# A minibinder against an F-box/FBD/LRR-repeat protein

The target is an At5g56420-like F-box/FBD/LRR-repeat protein from the legume clade Hologalegina, possibly just one domain of it. The site spans a face of β-strands, their adjoining loops and the start of a helix.

Target sequence: MMMHSHVPVRIFCNAEFLRVDEFWDVDIPTFPNLIHMELSLRSNDQWKSVFDILNHCPQLQTFVIENVFWSTDTGSGIWPDTHVVVPECFSSQLRKCVFIDFTGRECEMRFVKFVMQNSTLLRTMAIFSKPDLIHEETHEMLKELASCPRSSAACELLFM

Starting binder, a 90-residue helical design: NRPRSEAEKLFAALPKLIYRYQLLKEYFENAKAKGGDGLAELEEELDAMAKEIMEVADQLRDALAKDGGDDSDEDAAEYARLLETIKKII

Predicted starting complex, target first:
């Protein structure tokens, strides 16, 4: 039984800026003029929804994704099909991708690598690790990310 | 491997808050220059983020004052760099 009544996605701004605190697997409209999007990732099983939204933002230039996991999610995540379609914005407009409270879990690592490998105009991949990770964990994550091929020669990796 | 101290957690948290603020501020100033709409809500969010940044910076100062160890010169230097950044952007 669904106990929770979720309010619609919180849309914070105009046609060019969107912050989504919670999103659903519903019919996603196209955001033809959106250039800045911020998503809160509340579960490891939302990766299909992340790609669905990105596929509806053809002019996106800045994408911010933040882990807001509350202690109920312990899995490595559920990646969509083995043949994820590369969002149009990755090749046309995307310049900055920011991952906040990065944990290095399998799907998070796959996502960041996927963005770097497919975003031809990307200038910055900025990753802020979750504060409670230990140095050994963050060192191994940085080593793996630094070795990832980048489709953009201008791409700078910022890892903190 | 020990758990992070309060100061270490705050040193990790503060740069991400600053970076998020800078991203939103850059967007806000560009949109304002173009005469966009929805700016009041963005400005309200920027004010809230600035307040949080200042609160976390105060917490870090207090945490560093309690810890006073062999690393205190390096921590004080890093804190000063963060404060300088905050002053430039807020």
């Amino acid at each position: 039984m669904m106990m929770h009544s979720h309010v619609p996605v919180r849309i914070f701004c105009n046609a060019e800026f969107l912050r989504v605190d919670e999103f659903w697997d519903v019919d996603i409209p196209t955001f033809p003029n959106l250039i800045h999007m911020e998503l809160s990732l509340r579960s490891n099983d939302q990766w299909k929804s992340v790609f669905d939204i990105l596929n509806h933002c053809p002019q996106l230039q800045t994408f911010v994704i933040e882990n807001v996991f509350w202690s109920t999610d312990t899995g490595s995540g559920i990646w969509p099909d083995t043949h994820v379609v590369v969002p149009e914005c990755f090749s046309s407009q995307l310049r900055k991708c920011v991952f906040i409270d990065f944990t290095g879990r399998e799907c998070e690592m796959r996502f960041v690598k996927f963005v770097m490998q497919n975003s031809t105009l990307l200038r910055t991949m900025a990753i802020f690790s979750k504060p409670d990770l230990i140095h050994e964990e963050t060192h191994e994550m940085l080593k793996e990310l630094a070795s990832c091929p980048r489709s953009s020669a201008a791409c700078e990796l910022l890892f903190m | 491997n020990r758990p992070r101290s309060e100061a270490e957690k705050l040193f990790a948290a503060l740069p991400k808050l600053i970076y998020r603020y800078q991203l939103l501020k850059e967007y806000f100033e560009n949109a304002k220059a173009k005469g966009g709409d929805g700016l009041a809500e963005l400005e309200e969010e920027l004010d809230a983020m600035a307040k949080e940044i200042m609160e976390v910076a105060d917490q870090l100062r207090d945490a560093l004052a309690k810890d006073g160890g062999d690393d205190s010169d390096e921590d004080a230097a890093e804190y000063a760099r963060l404060l300088e950044t905050i002053k430039k952007i807020i």

Nothing here has been tested at the bench, so all structures and effects on binding are model predictions. Each mutant is compared with the parent, the best design up to that point, and its substitutions carry forward only if it becomes the new parent.

## Helix 1 and the N-terminal loop

Changing binder tyrosine 19 to valine probably impairs modelled binding. The helix 1 tyrosine lies across the target's Val98, Ala126 and Phe128, whereas valine reaches only Phe128. Binder Pro15 also loses the target's Met160. In this parent, the reduced hydrophobic coverage may explain the cost.

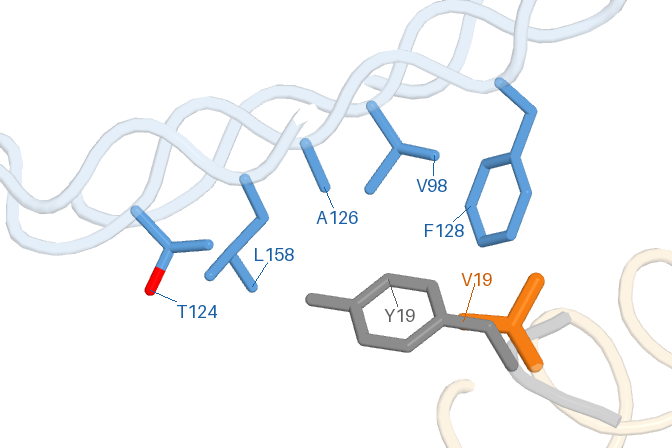
Binder tyrosine 19 (old side chain, gray) to valine (new, orange), with the target's Val98, Ala126 and Phe128 in blue. In every panel, a dashed line is a polar contact in that particular model; the text goes by what most predictions agree on, which may be fewer bonds.

It would seem that alanine 12 to isoleucine, in the binder's helix 1, leaves predicted affinity higher. Both side chains touch the target's Pro131, but isoleucine offers more nonpolar surface, and binder Tyr19 now reaches the target's Leu158. Either could help. This mutant becomes the parent.

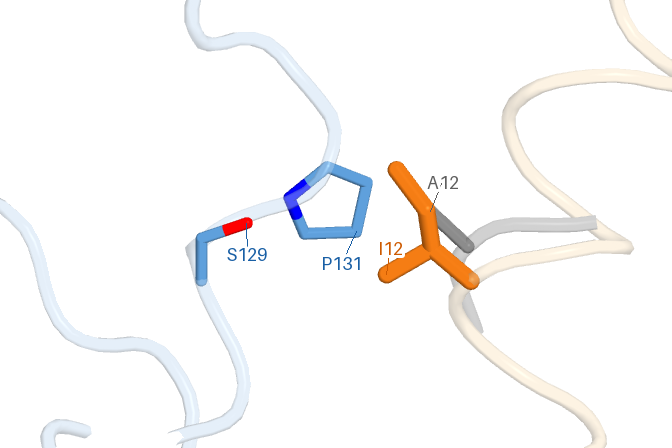
Binder alanine 12 to isoleucine, beside the target's Ser129 and Pro131.

Once binder glutamate 26 to leucine is in the sequence, affinity is expected to be far lower. The helix 1 glutamate forms a salt bridge with the target's Lys96, which leucine cannot do. The mutant cannot be placed reliably on the target, suggesting that this charge pair helps anchor the helix.

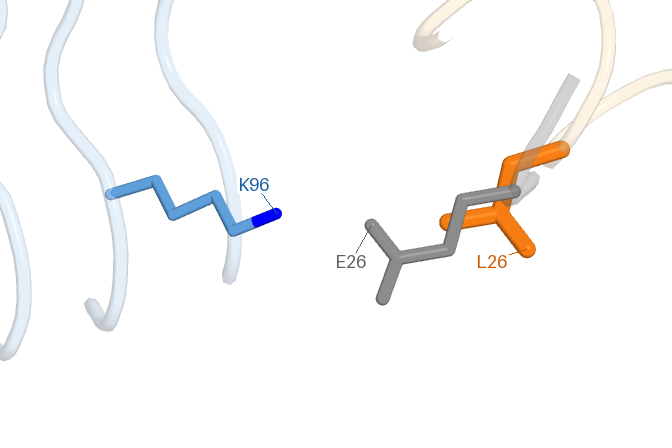
Binder glutamate 26 to leucine, with the target's Lys96.

Together, binder arginine 4 to methionine and leucine 24 to alanine probably weaken computed binding. In the N-terminal loop, hydrogen bonds to the backbone of the target's Pro131 and Leu133 give way to methionine resting against Pro131 and Asp132. Ala24 still touches the target's Phe17, while binder Lys9 and Tyr19 lose target Pro131 and Leu158, respectively. Either substitution could be responsible.

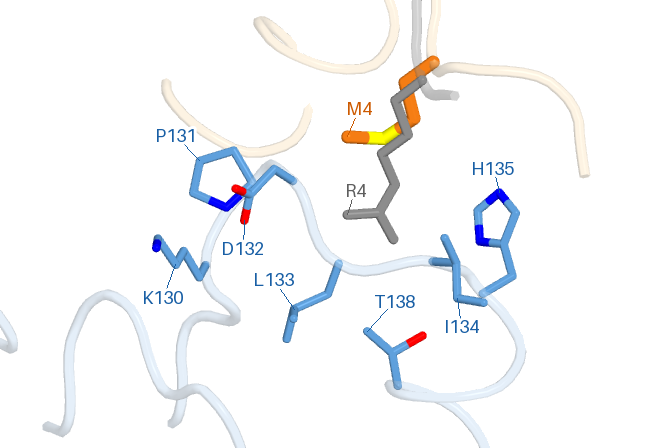
Binder arginine 4 to methionine, along the target's Pro131, Asp132 and Leu133.

Binder glutamate 26 to lysine appears to leave predicted affinity lower. The salt bridge with the target's Lys96 becomes a meeting of positive charges, and binder Tyr19 loses the target's Leu158. Both replacements at this position point to a need for an acid, though the contacts do not explain why leucine fares worse.

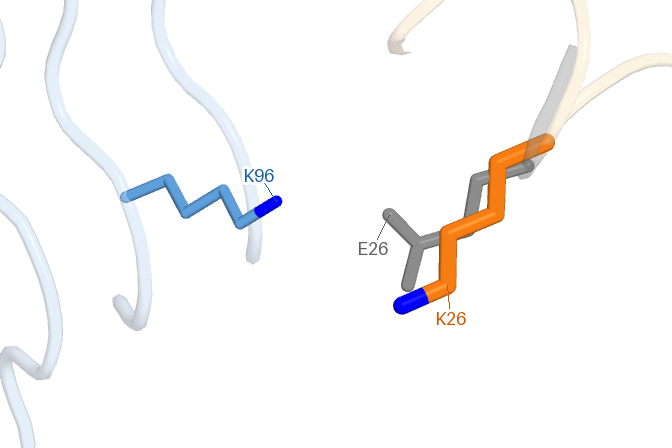
Binder glutamate 26 to lysine, with the target's Lys96.

## Helix 1 near the target's Pro131 and Met160

With binder proline 15 changed to serine, affinity is predicted to be much higher. Serine keeps the contact with the target's Met160 and restores the backbone NH that proline lacks, which may let helix 1 settle differently. Binder Arg2 now touches the target's His135 and forms a backbone hydrogen bond with it. Binder Arg4 trades its bond to target Leu133 for one to Ser129, and binder Ile12 leaves target Pro131. This mutant becomes the parent.

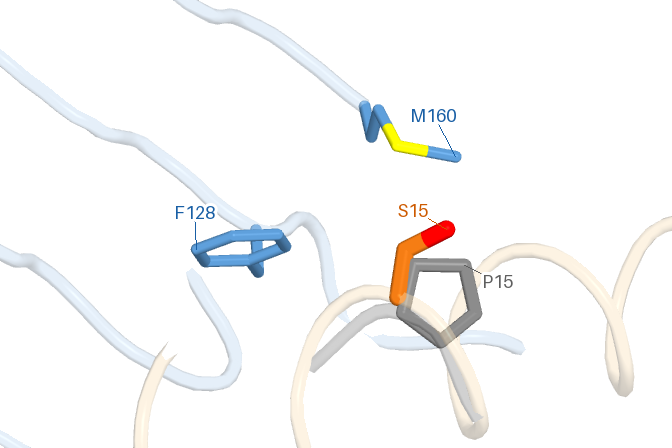
Binder proline 15 to serine, near the target's Phe128 and Met160.

Binder alanine 13 to isoleucine with leucine 23 to valine probably improves modelled binding. Ile13 reaches the target's Pro131, where alanine had no lasting contact. Leu23 sat against the target's Thr62 and Lys96, but valine only grazes that patch. Binder Tyr27 gains target His36, and binder Ile12 loses target Met160. The credit cannot be divided, and both substitutions enter the parent.

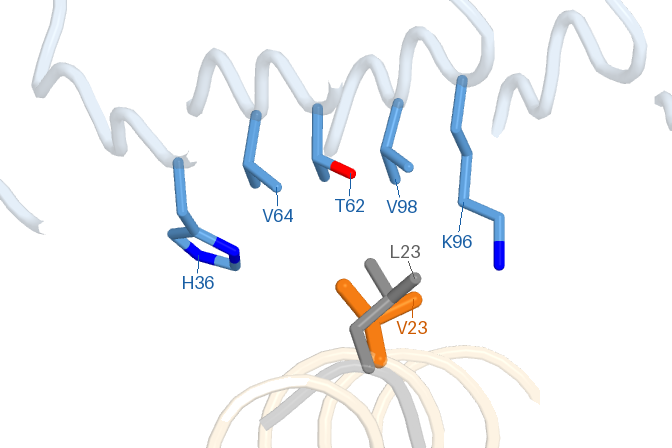
Binder leucine 23 to valine, facing the target's His36, Thr62, Val64 and Lys96.

It would seem that reverting binder isoleucine 13 to alanine and serine 15 to proline lowers predicted affinity. Position 13 loses the target's Pro131, while proline keeps Met160. Binder Arg4 regains the target's Leu133 backbone, but binder Arg2 lets go of target His135, consistent with position 15 influencing the N-terminal loop.

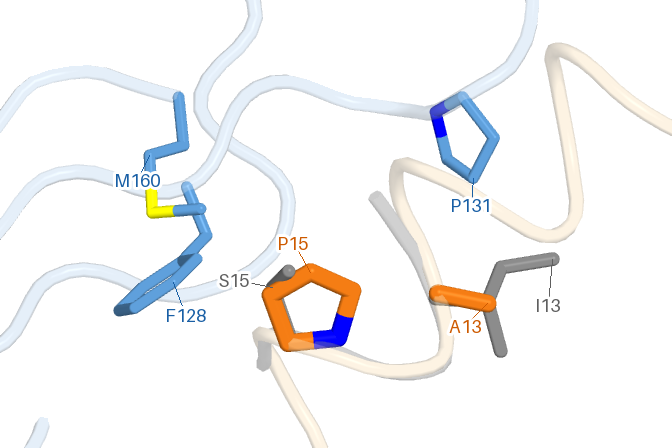
Binder serine 15 to proline and isoleucine 13 to alanine, with the target's Phe128, Pro131 and Met160.

## Charged side chains on the binding face

Once binder arginine 4 to lysine and methionine 49 to arginine are in place, expected affinity is about the same. Lys4 stays against the target's His135 and bonds to the Leu133 backbone instead of Ser129, Lys130 and Pro131. Arg49 brings a previously unengaged helix 2 position into a salt bridge with the target's Glu38, but also near its Arg19, so attraction and repulsion may cancel.

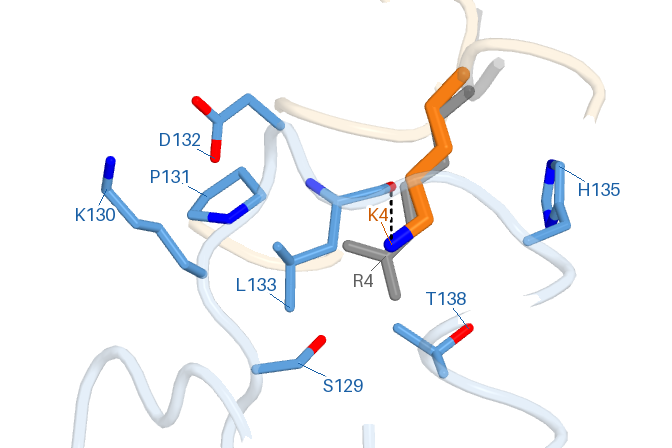
Binder arginine 4 to lysine, along the target's Ser129, Pro131, Leu133 and His135.

Binder proline 3 to lysine with lysine 16 to alanine probably impairs predicted binding severely. Pro3 only brushes the target's Ile134 and His135, whereas Lys16 lies over its Ile100 and Phe128 and pairs with Asp101. No dependable complex emerges. Losing Lys16 is the likelier cause, but neither substitution is tested alone.

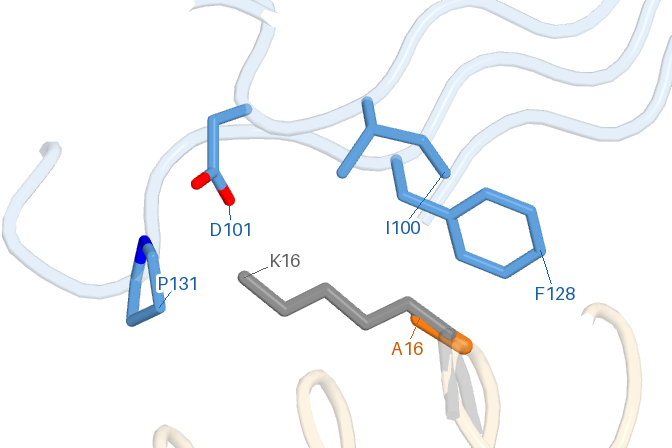
Binder lysine 16 to alanine, laid onto the parent's pose, with the target's Ile100, Asp101 and Phe128.

Binder lysine 16 to methionine with valine 23 to serine seems to leave computed affinity lower. Methionine preserves the contacts with the target's Ile100 and Phe128 but cannot pair with Asp101. Ser23 gains a hydrogen bond to the target's Lys96, while binder Tyr27 loses target Asn14 and His36. Both position 16 mutants suggest that the charge matters, though each carries another substitution.

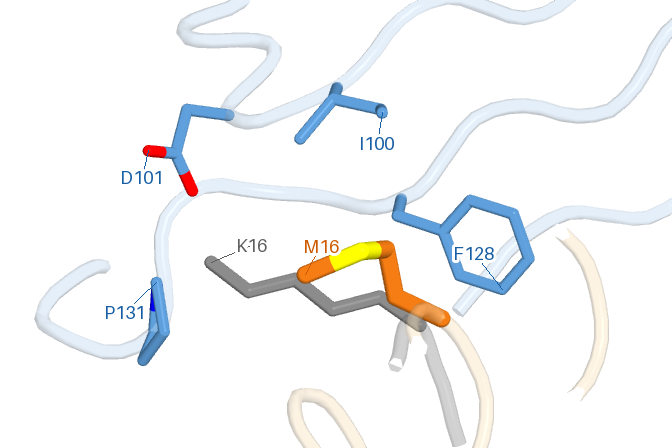
Binder lysine 16 to methionine, with the target's Ile100, Asp101 and Phe128.

## The tyrosines of helix 1

With binder asparagine 1 to serine and tyrosine 19 to valine, affinity is predicted to be essentially unchanged. Ser1 meets the target's Ile134 more lightly than asparagine does. Val19 keeps the target's Val98 and Phe128 but gives up Ala126 and Leu158, while binder Ile12 and Ser15 pick up target Met160 and Phe128, respectively.

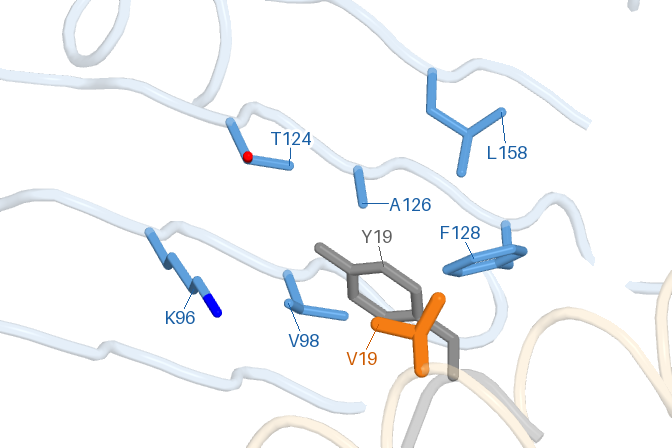
Binder tyrosine 19 to valine in the double mutant, over the target's Val98, Ala126, Phe128 and Leu158.

Alone, binder tyrosine 19 to valine probably makes no difference to modelled binding. The same contacts shift around it. Unlike in the starting design, valine here holds the target's Val98 and its neighbours gain contacts, which may be why this parent tolerates it.

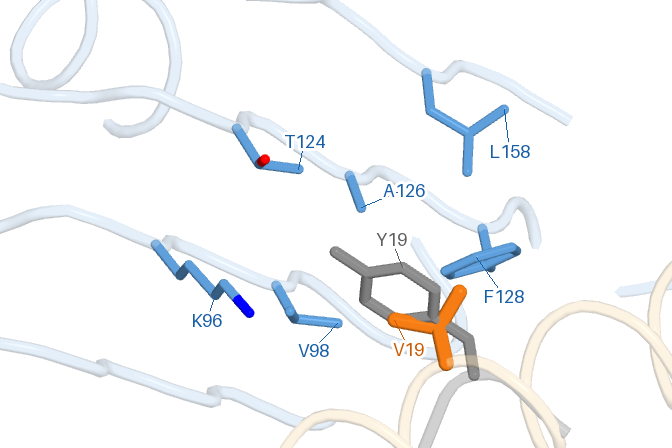
Binder tyrosine 19 to valine alone, over the target's Val98, Ala126, Phe128 and Leu158.

It would seem that binder arginine 4 to serine with tyrosine 27 to histidine leaves predicted affinity lower. Ser4 bonds only to the target's Leu133 backbone, and binder Arg2 loses target His135. His27 keeps tyrosine's contacts with the target's Glu16, Phe17, Ile35 and His36, but not the hydrogen bond to Asn14. That bond also vanishes in the Lys4/Arg49 mutant without apparent cost, so the loosened loop is the stronger suspect.

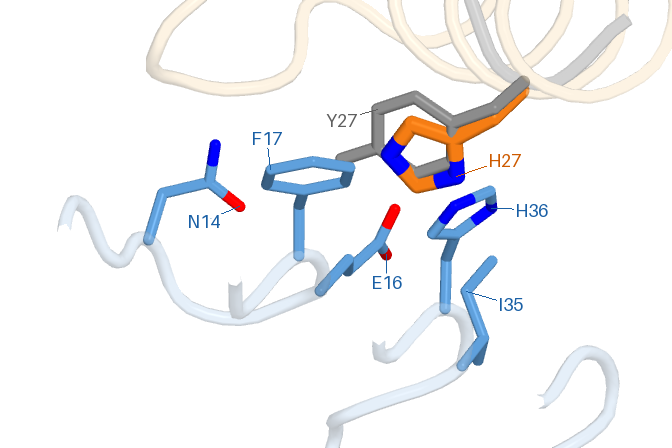
Binder tyrosine 27 to histidine, among the target's Asn14, Glu16, Phe17, Ile35 and His36.

## Helices 2 and 3 and the loops

Once binder aspartate 73 to lysine is in the sequence, expected affinity is about the same. Neither side chain engages the target from helix 3, so the reversed charge presumably has nothing to act on.

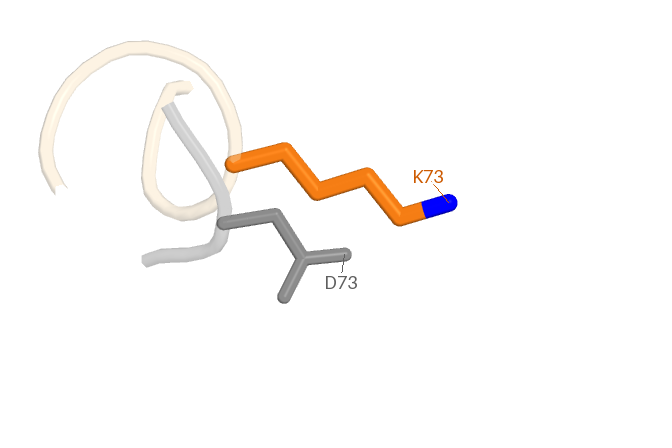
Binder aspartate 73 to lysine, with no target residue close enough to draw.

Binder glutamate 41 to leucine probably has no real effect on computed binding. Neither residue makes a persistent target contact from helix 2 in this parent. Binder Tyr27 loses its bond to the target's Asn14, again without evident penalty.

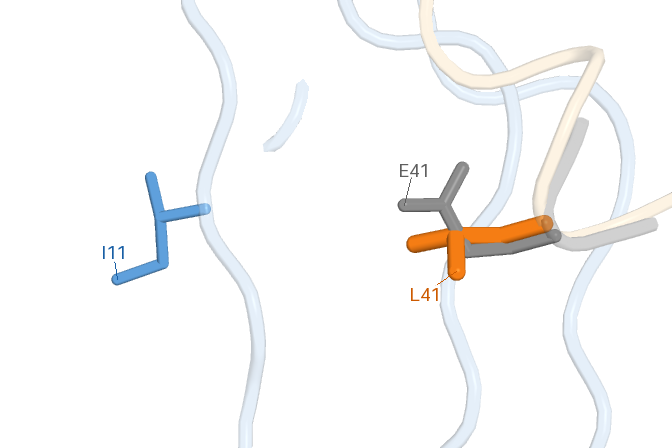
Binder glutamate 41 to leucine, with the target's Ile11.

Binder arginine 4 to lysine with tyrosine 19 to valine appears to leave predicted affinity where it was. Lys4 keeps the target's His135 and switches its hydrogen bonds to Thr138 and the Leu133 backbone. Val19 again holds the target's Val98 and Phe128. Binder Arg2 gains a backbone bond to target Glu136, and binder Ile12 reaches target Pro131 and Met160, perhaps offsetting the losses.

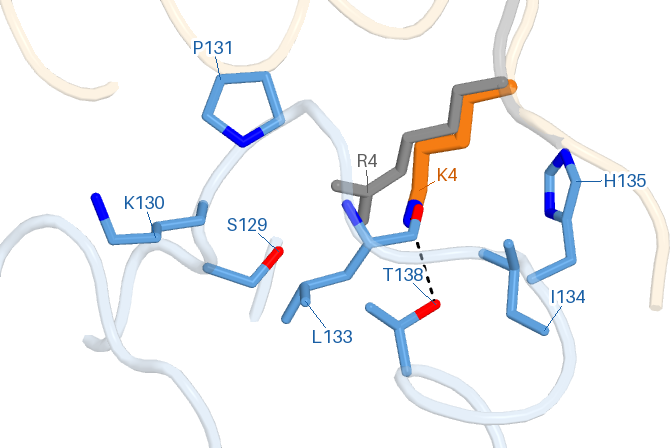
Binder arginine 4 to lysine, near the target's Leu133, His135 and Thr138.

With binder glycine 35 changed to asparagine, affinity is predicted to stay level. This loop position holds no contact with the target before or after, and losing the bond between binder Tyr27 and target Asn14 again seems harmless.

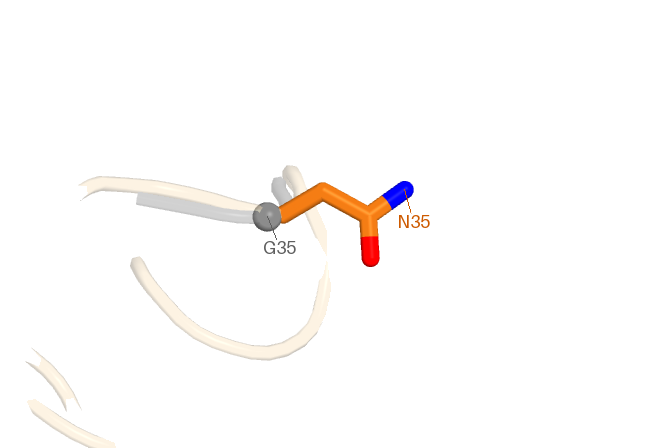
Binder glycine 35 to asparagine, with no target residue near enough to show.

## The resulting interface

The best design combines alanine 12 to isoleucine, alanine 13 to isoleucine, proline 15 to serine and leucine 23 to valine. It is predicted to bind far better than the starting design, and its interface is modelled with confidence.

Final binder: NRPRSEAEKLFIILSKLIYRYQVLKEYFENAKAKGGDGLAELEEELDAMAKEIMEVADQLRDALAKDGGDDSDEDAAEYARLLETIKKII

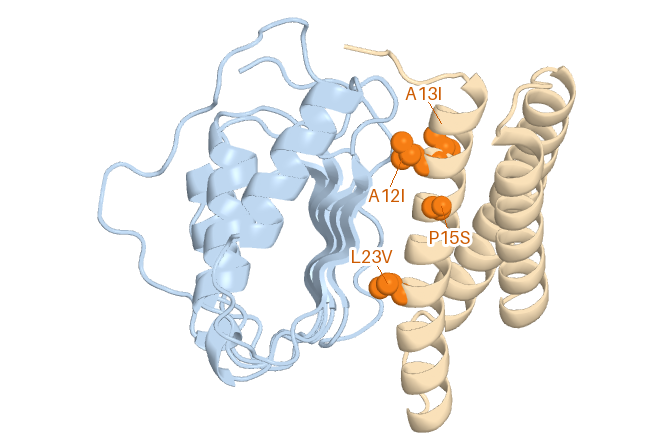
The final complex, with the target in pale blue, the binder in pale orange and side chains that differ from the start as orange spheres.

The predictions favor a helix laid across the target's strands with complementary charges: binder Glu26 against target Lys96, and binder Lys16 against target Asp101. Binder Arg20 pairs with target Glu38 and Glu66, and binder Glu45 with target Arg19, though neither was varied.

Nonpolar surface fills out the interface. Binder position 19 takes tyrosine, or valine in the improved design, over the target's Val98 and Phe128. Binder Leu24, Tyr27 and Leu42 cover target Phe17. Isoleucine is favored at binder position 12 and, alongside Val23, at position 13, where it meets target Pro131. Serine at binder position 15 and a long basic residue at position 4 appear to support the N-terminal loop's hold on target His135.

The predictions argue against proline at binder position 15, removing the charge at 16 or 26, and, less certainly, methionine or serine at 4. The substitutions tried at binder positions 35, 41 and 73 offer no predicted gain.